Antibody variants against the small subunit of exodeoxyribonuclease 7

A single lysine stands out on the surface we are looking at, the only positively charged side chain among acidic, polar and hydrophobic neighbours. It belongs to our target, the exodeoxyribonuclease 7 small subunit from Chloroflexota. Our binder is an antibody Fv, whose residues I call heavy or light and number sequentially along each chain. All the structures and binding effects here are computed, and would take experiments to confirm.

Here is the target: MATQALDNLTFEEAYAQLETIVGKLEGSNLALDESLALFEQGQALAAYCQKLLEGAELRVTQLTGDTSGFQALDE

And here is the starting antibody: VH: EVQLVESGGGLVQPGGSLRLSCAASGFTFSDYDMNWVRQAPGKGLEWVSWINKNGGATYYADSVKGRFTISRDNAKNSLSLQMNSLRDEDTAVYYCARLDPSRDYGDGDVWGQGTTVTVSS VL: DIQMTQSPSSVSASVGDRVTITCRASQGILSFLAWYQQKPGKAPKFLIYAASNLASGVPSRFSGSGSGTDFTLTISSLQPEDFATYYCLQDYFTRLTFGGGTKVEIK

The predicted pose of the binder on its target:
Amino acid sequence: MATQALDNLTFEEAYAQLETIVGKLEGSNLALDESLALFEQGQALAAYCQKLLEGAELRVTQLTGDTSGFQALDE
Amino acid sequence: EVQLVESGGGLVQPGGSLRLSCAASGFTFSDYDMNWVRQAPGKGLEWVSWINKNGGATYYADSVKGRFTISRDNAKNSLSLQMNSLRDEDTAVYYCARLDPSRDYGDGDVWGQGTTVTVSS
Amino acid sequence: DIQMTQSPSSVSASVGDRVTITCRASQGILSFLAWYQQKPGKAPKFLIYAASNLASGVPSRFSGSGSGTDFTLTISSLQPEDFATYYCLQDYFTRLTFGGGTKVEIK
């Protein structure tokens, strides 16, 4: 299931949706197929959040001329 | 015991501003995300805005984005909606709501009685 | 945003009739669909969560079904107190959306 709202979300909005998905997974009586679909949506949001963070770090590096901050994100 | 009470509604001209307030009591306000929902005269319910429990994230309906600002003060158990650049189509009863449609908290919704905003020339 | 299309917009039925209201989502929402009842001048009352689970205190004549995009609220034997407008609400995505409502009138 495509996450068609991702291209319009800020980091804060995407993170809030991810928290909502985690809450549903923890608190719901979902069928297995529904739990897997929701988990996959959460994974897509997490990846989107990671891409936004990487973009922000590249922008900071370009403004400062320093590459020292980016290795921490590869964990 | 659990209660939400809205205030701040009134009559305003197009382009004007109003600030709505909602006082919460009878539950731990800072544990819950909060919403504004509106209903124009003779029309259905329209979700307006959401704010998470700590105020760090917000969402808005497209019809109000850029004009309305939701905020909360957890020390005062209050929710607010700043409404700017008001239009005729913003005329509605505005409800403050603690929504729990997935039953994550188990107790369901709490709705206020609503406050009326009329935008008219 | 996920659009919720509700039908019919109104229905006239007699006490004791079976009433069926439908709600369609513009994209899959799994079972994250709630139903609300609203009487004139009152705030909405919560009826059903997760498409099919009755909220506390809701009479068993109410039932919900569906998943994905197509959902149904059924009142198996309409009572006089069921005069109201009924709304669906998706809570799959944090930007919530209500359906347009279905007014139930007894005639």

The starting antibody has no reliably modelled position on the target. We compare each mutant with the parent sequence, meaning the best design up to that point.

We begin in CDR-L1, with light leucine 30 to methionine. Following this replacement, the complex shows essentially unchanged predicted binding. The flexible methionine lies against target Glu34, Ala37 and Leu38, but we have no dependable picture of the leucine to compare it with. We keep the leucine.

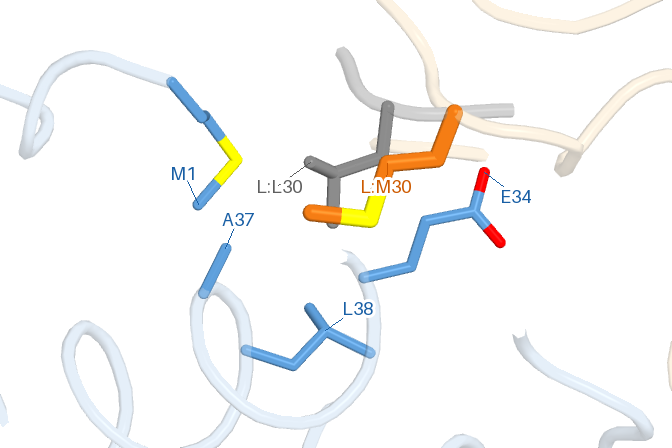
Light leucine 30 to methionine, with the old side chain in gray, the new in orange, and target Met1, Glu34, Ala37 and Leu38 in blue. Only one of the repeated predictions is pictured each time, with dashes for its possible hydrogen bonds; the description keeps to bonds found in a majority of the models.

In CDR-L3, we take light phenylalanine 93 to tryptophan. Predicted affinity, with the parent sequence as reference, increases. The complex now has a credible arrangement, with the tryptophan against target Leu6, Gln17, Gln41 and Leu45. Its broad indole ring plausibly suits this mixture of leucines and glutamines. This mutant becomes the parent sequence.

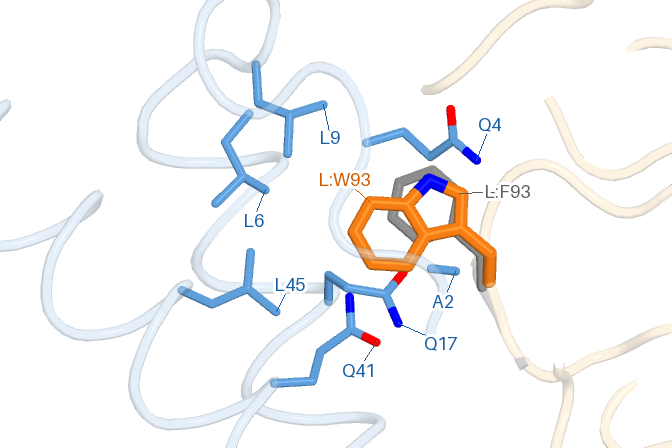
Light phenylalanine 93 to tryptophan, with target Ala2, Gln4, Leu6, Leu9, Gln17, Gln41 and Leu45.

Next door, the mutant with light threonine 94 to proline loses to the parent sequence on predicted affinity. The threonine hydrogen-bonds to target Gln17 through both its side chain and its backbone, whereas the proline mutant cannot be placed with confidence. Proline lacks a hydroxyl and a backbone NH, and it restricts the loop, any of which could be responsible. Threonine stays.

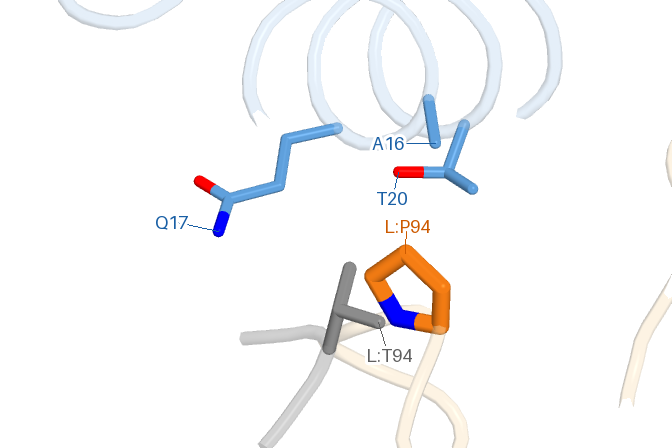
Light threonine 94 to proline, with target Ala16, Gln17 and Thr20.

Following light tryptophan 93 to isoleucine, modelled binding is about the same. Isoleucine gives up the tryptophan's packing and only grazes target Gln4. Elsewhere, light Thr94 loses a hydrogen bond to target Gln17, heavy Tyr59 gains one, and light Asp91 forms a salt bridge with target Lys24, our lone lysine. Those gains may compensate, so a large ring is apparently not the only option. We retain tryptophan.

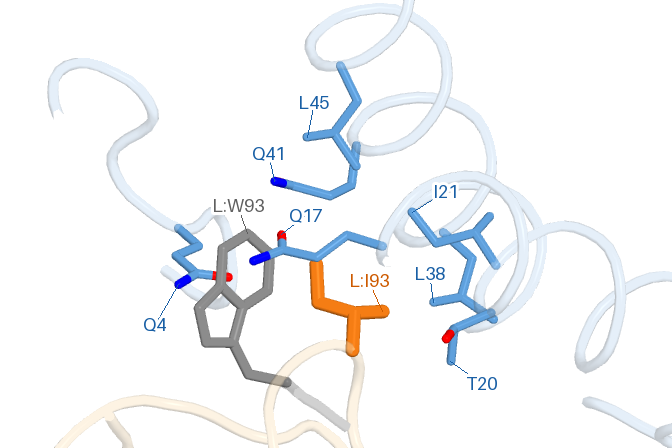
Light tryptophan 93 to isoleucine, with target residues including Gln4, Gln17, Gln41 and Leu45.

Now we pair light glutamine 27 to serine with light aspartate 91 to tyrosine. Computed affinity is maintained. Light position 27, in CDR-L1, only skims the target's N-terminal region either way. Light position 91 bonds to target Lys24 through its backbone, which tyrosine can do as well. Heavy Lys65 gains a salt bridge to target Glu13, and light Tyr92 a backbone hydrogen bond to target Lys24, without evident benefit. Neither replacement is kept.

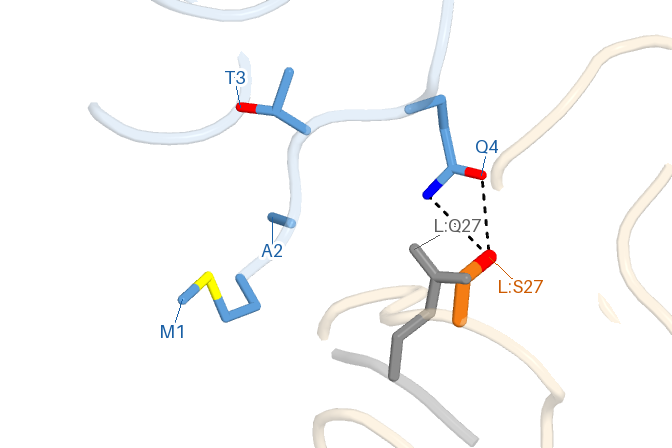
Light glutamine 27 to serine, with target Met1, Ala2, Thr3 and Gln4.

Over in CDR-H2, the mutant with heavy asparagine 52 to leucine loses on predicted affinity. The asparagine only brushes target Ala16, yet with leucine the antibody has no trustworthy placement. A polar amide may be preferable here, but so faint a contact does not explain the loss. Asparagine remains.

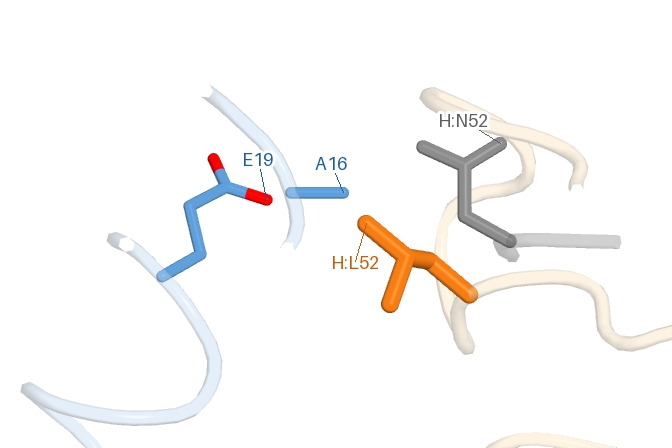
Heavy asparagine 52 to leucine, with target Ala16 and Glu19.

Following light threonine 94 to leucine, the complex shows improved predicted binding. The side-chain hydrogen bond to target Gln17 goes, the backbone one survives, and leucine settles against target Ala16 and Thr20. Heavy Trp50 also gains packing with target Thr20, and heavy Ala57 with target Tyr15 and Ala16. The methyl groups on this stretch of helix probably offer leucine a good nonpolar seat. We carry it forward.

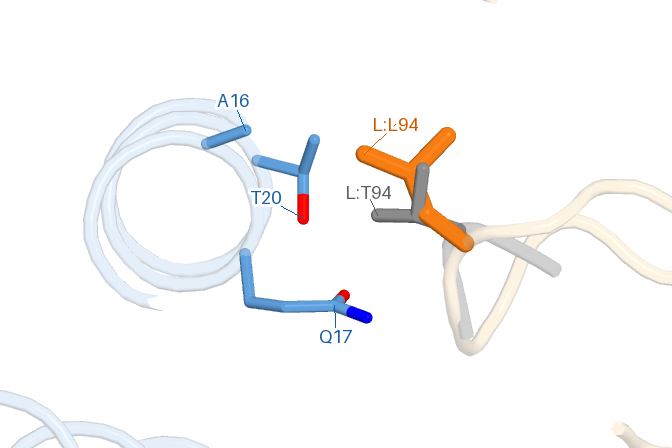
Light threonine 94 to leucine, with target Ala16, Gln17 and Thr20.

What about its isomer, light leucine 94 to isoleucine? Expected affinity decreases relative to the parent sequence. Isoleucine keeps the backbone bond and meets target Gln17 and Thr20, but misses Ala16. Its neighbours rearrange too: despite some new contacts, light Tyr92 leaves target Leu38, light Trp93 leaves target Gln41, and heavy Tyr59 leaves target Gln17. Branching close to the backbone, as threonine also does, may fit less well. Leucine stays.

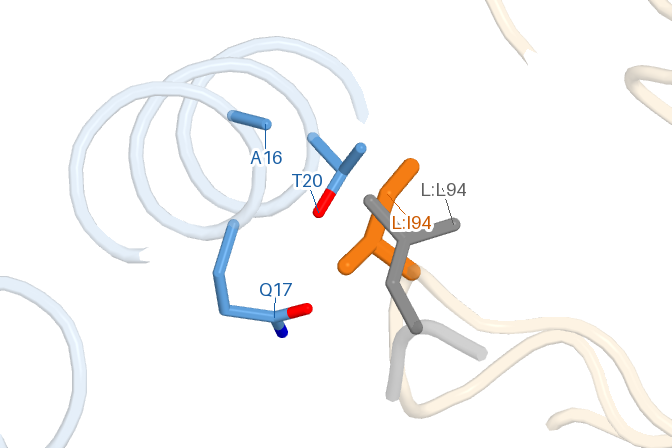
Light leucine 94 to isoleucine, with target Ala16, Gln17 and Thr20.

Against the parent sequence, the mutant combining heavy aspartate 33 to asparagine with light tyrosine 92 to asparagine loses heavily on predicted affinity. Heavy position 33, in CDR-H1, goes from no stable contact to a faint one with target Thr20. Light position 92 trades packing against target Gln4 and Leu38 for glancing contacts, while heavy Tyr59 and light Trp93 also lose packing. The missing ring is a reasonable suspect, but we cannot separate the two replacements, and both are dropped.

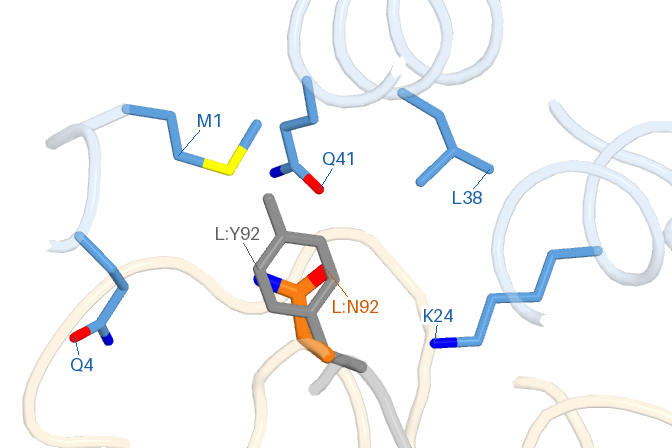
Light tyrosine 92 to asparagine, with target Met1, Gln4, Lys24, Leu38 and Gln41.

Following light tryptophan 93 to phenylalanine together with light leucine 94 to glycine, modelled binding is severely impaired. In the parent sequence, these neighbours cover target Gln4, Leu6, Ala16, Gln17, Thr20, Gln41 and Leu45. The mutant has no convincing bound arrangement. A smaller ring, a missing side chain and a looser backbone could all contribute. We keep neither change.

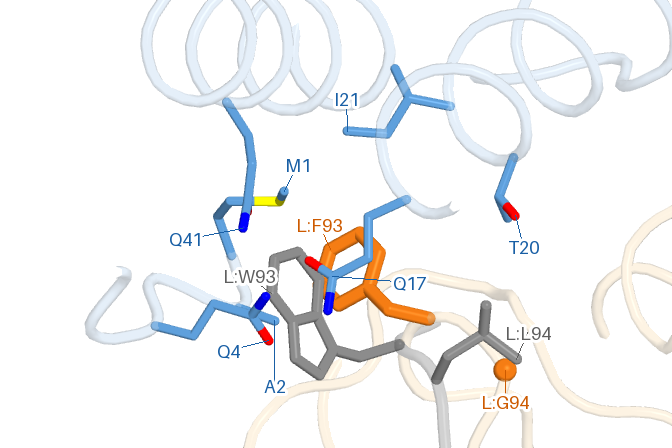
Light tryptophan 93 to phenylalanine and light leucine 94 to glycine, with target residues including Gln4, Gln17, Thr20 and Gln41.

Now take light leucine 30 to valine with light arginine 95 to proline. Predicted affinity increases. Where leucine lies against target Glu34, Ala37 and Leu38, the shorter valine meets Asp33 and Glu34. The arginine hardly reaches target Glu13, and the proline makes no lasting contact.

Around them, heavy Arg103 in CDR-H3 gains a salt bridge to target Glu34 and a hydrogen bond to the backbone of target Asn29. Light Phe32 gains packing against that glutamate, while light Ser31 loses its backbone bond to it. Valine may make room, or proline may steady CDR-L3, but neither can claim the credit alone. Both enter the parent sequence.

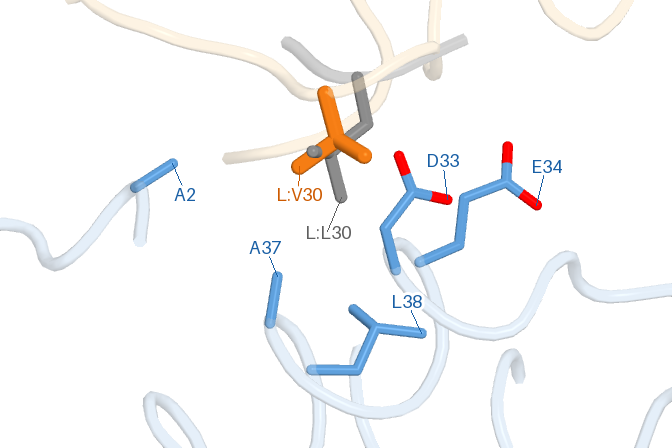
Light leucine 30 to valine, with target Ala2, Asp33, Glu34, Ala37 and Leu38.

In CDR-H3, the mutant with heavy proline 101 to leucine ties on computed affinity. Proline has no persistent partner, and leucine only just reaches target Lys24, so it probably buries little surface. Heavy Asp104 gains a hydrogen bond to the backbone of target Ser28, to no clear advantage. Proline stays.

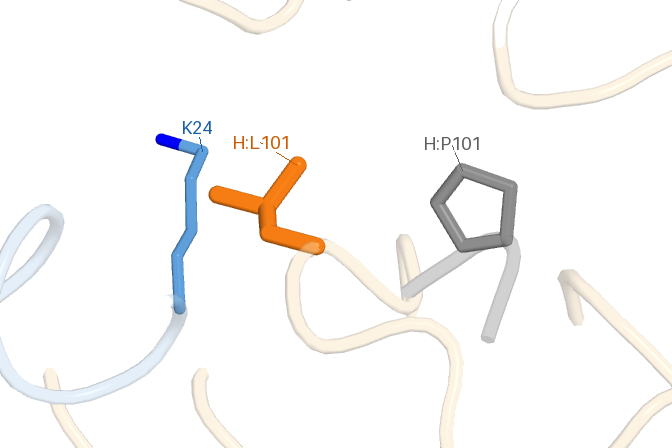
Heavy proline 101 to leucine, with target Lys24 and the old binder laid onto the new pose.

Following heavy tyrosine 59 to arginine plus light leucine 94 to phenylalanine, the complex shows greatly impaired predicted binding. The original pair covers target Glu13, Ala16, Gln17 and Thr20. The mutant docks differently: arginine forms a salt bridge with target Asp7 and a hydrogen bond with Asn8, while phenylalanine lies against target Ala5, Asp7 and Asn8. These contacts seem a poor exchange for those on the helix, and the parent sequence stands.

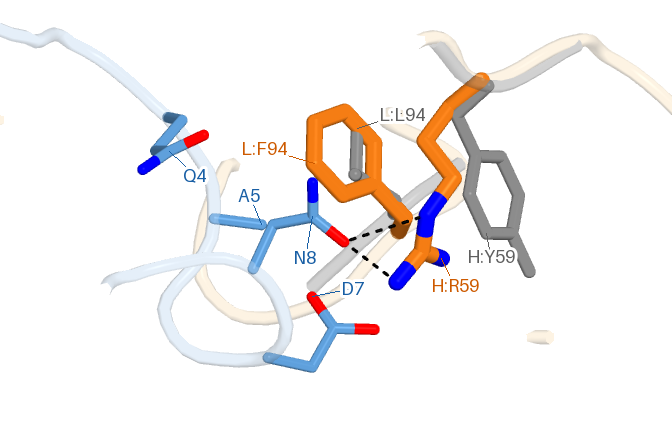
Heavy tyrosine 59 to arginine and light leucine 94 to phenylalanine, with target Gln4, Ala5, Asp7 and Asn8 and the old binder laid onto the new pose.

With heavy tyrosine 59 to arginine alone, predicted affinity falls sharply. The tyrosine, in CDR-H2, spans target Glu13, Ala16 and Gln17, but arginine retains only Glu13. The antibody shifts, breaking the links from heavy Asn52 to target Glu19, heavy Lys65 to target Glu13, and heavy Arg103 to target Asn29. So this replacement is enough for a large loss, probably because a flexible, charged chain cannot lie on the helix as the ring does. We keep tyrosine.

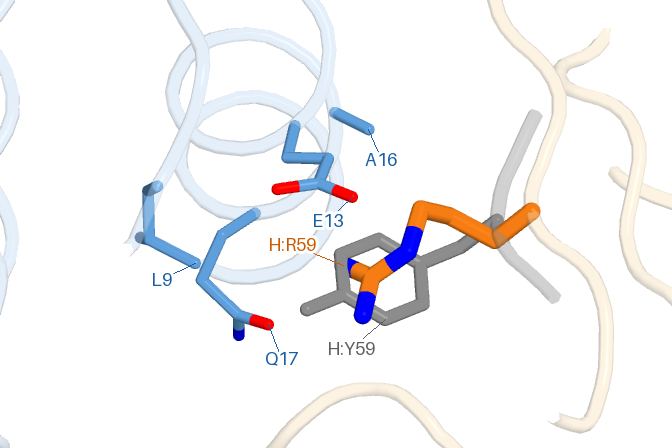
Heavy tyrosine 59 to arginine, with target Leu9, Glu13, Ala16 and Gln17.

The mutant pairing heavy tryptophan 50 to isoleucine with light glycine 28 to tryptophan draws level with the parent sequence on modelled affinity. At heavy position 50, packing against target Ala16 and Thr20 dwindles to a slight touch on Thr20. Light position 28 stays marginal, brushing target Met1 instead of Ala2 and Gln4. Either both changes are tolerated or their effects cancel. Neither goes forward.

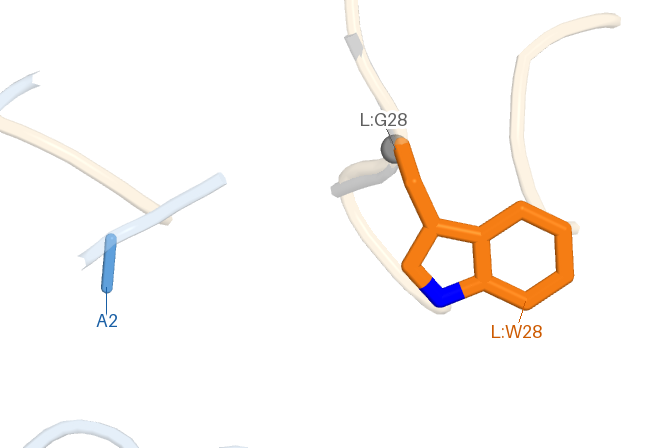
Light glycine 28 to tryptophan, with target Ala2.

Following heavy aspartate 104 to serine and light leucine 94 to tryptophan, predicted binding weakens. Heavy position 104 makes only faint contacts in either form. The tryptophan keeps the backbone bond to target Gln17 and adds a hydrogen bond to Thr20, but loses Ala16, and heavy Arg103 loses its salt bridge to target Glu34. The ring may be too bulky, though the serine could share the blame. Both are set aside.

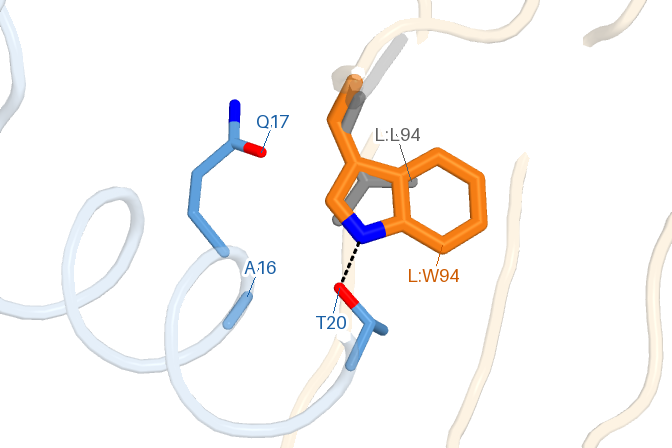
Light leucine 94 to tryptophan, with target Ala16, Gln17 and Thr20.

After heavy aspartate 104 to asparagine, expected affinity holds about steady. The aspartate only skirts target Ser28 and Asn29, and the asparagine has no regular partner, so this charge appears dispensable. Heavy Arg103 loses its hydrogen bond to target Asn29 at little apparent cost. The parent sequence is unchanged.

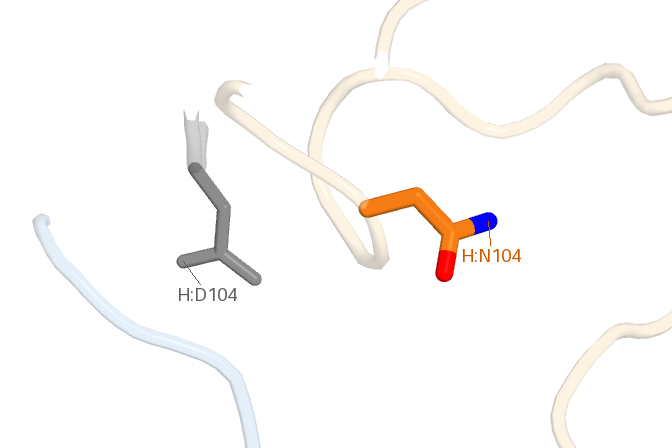
Heavy aspartate 104 to asparagine, with the old binder laid onto the new pose and no target residue near enough to draw.

Combine heavy aspartate 104 to asparagine with light leucine 94 to threonine, and the mutant loses on predicted affinity. The asparagine again finds no partner. Threonine keeps the backbone bond to target Gln17 but lacks leucine's packing against Ala16, Gln17 and Thr20, and heavy Arg103 lets go of both target Asn29 and Glu34. Since the asparagine alone is neutral, threonine is the likely cause. We adopt neither.

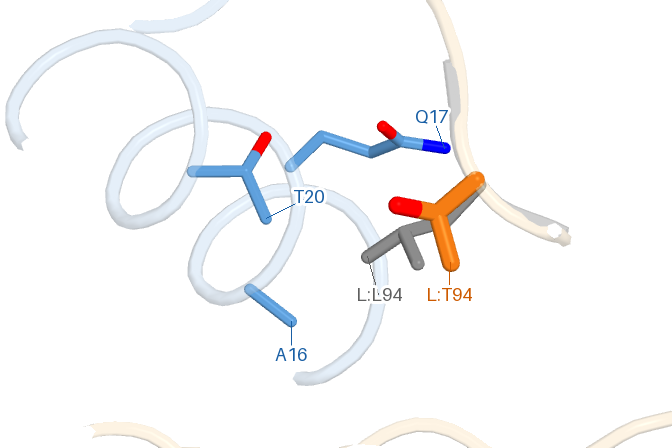
Light leucine 94 to threonine, with target Ala16, Gln17 and Thr20.

The best design overall therefore carries four light-chain replacements: leucine 30 to valine, phenylalanine 93 to tryptophan, threonine 94 to leucine and arginine 95 to proline. It is predicted to bind far better than the start, and its interface is modelled with moderate confidence.

Here is its sequence: VH: EVQLVESGGGLVQPGGSLRLSCAASGFTFSDYDMNWVRQAPGKGLEWVSWINKNGGATYYADSVKGRFTISRDNAKNSLSLQMNSLRDEDTAVYYCARLDPSRDYGDGDVWGQGTTVTVSS VL: DIQMTQSPSSVSASVGDRVTITCRASQGIVSFLAWYQQKPGKAPKFLIYAASNLASGVPSRFSGSGSGTDFTLTISSLQPEDFATYYCLQDYWLPLTFGGGTKVEIK

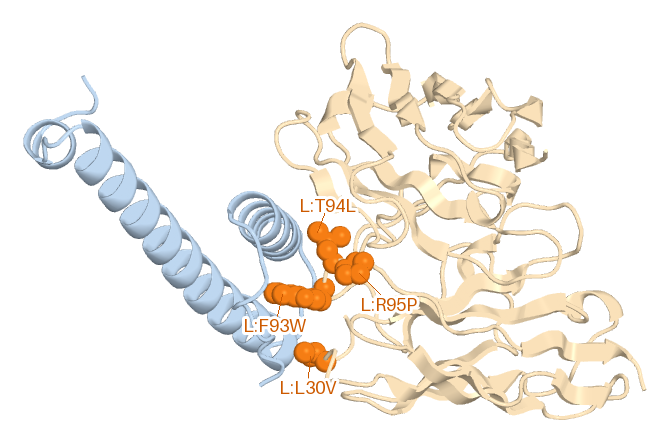
The whole final complex, with the target in pale blue, the binder in pale orange and the side chains that differ from the start as orange spheres.

So what does this target want? The predictions favor nonpolar and aromatic cover for the helix around target Ala16, Gln17 and Thr20. That means leucine at light 94, with its backbone bonded to target Gln17, and tyrosine at heavy 59. Alongside, they favor tryptophan over phenylalanine at light 93, reaching target Leu6, Gln41 and Leu45, although isoleucine ties in the one setting tried. Light Tyr92 and light Phe32 add rings against target Leu38, and light Val30 and Pro95 are supported as a pair. Polar partners meet the target's glutamates: heavy Lys65 for Glu13, heavy Asn52 for Glu19 and heavy Arg103 for Glu34.

The same predictions argue against arginine at heavy 59, leucine at heavy 52, and proline or a beta-branched residue at light 94. Glycine or a large ring at light 94 and asparagine at light 92 are also suspect, though seen only in double mutants. Peripheral positions such as heavy 101 and 104 appear to leave you more freedom.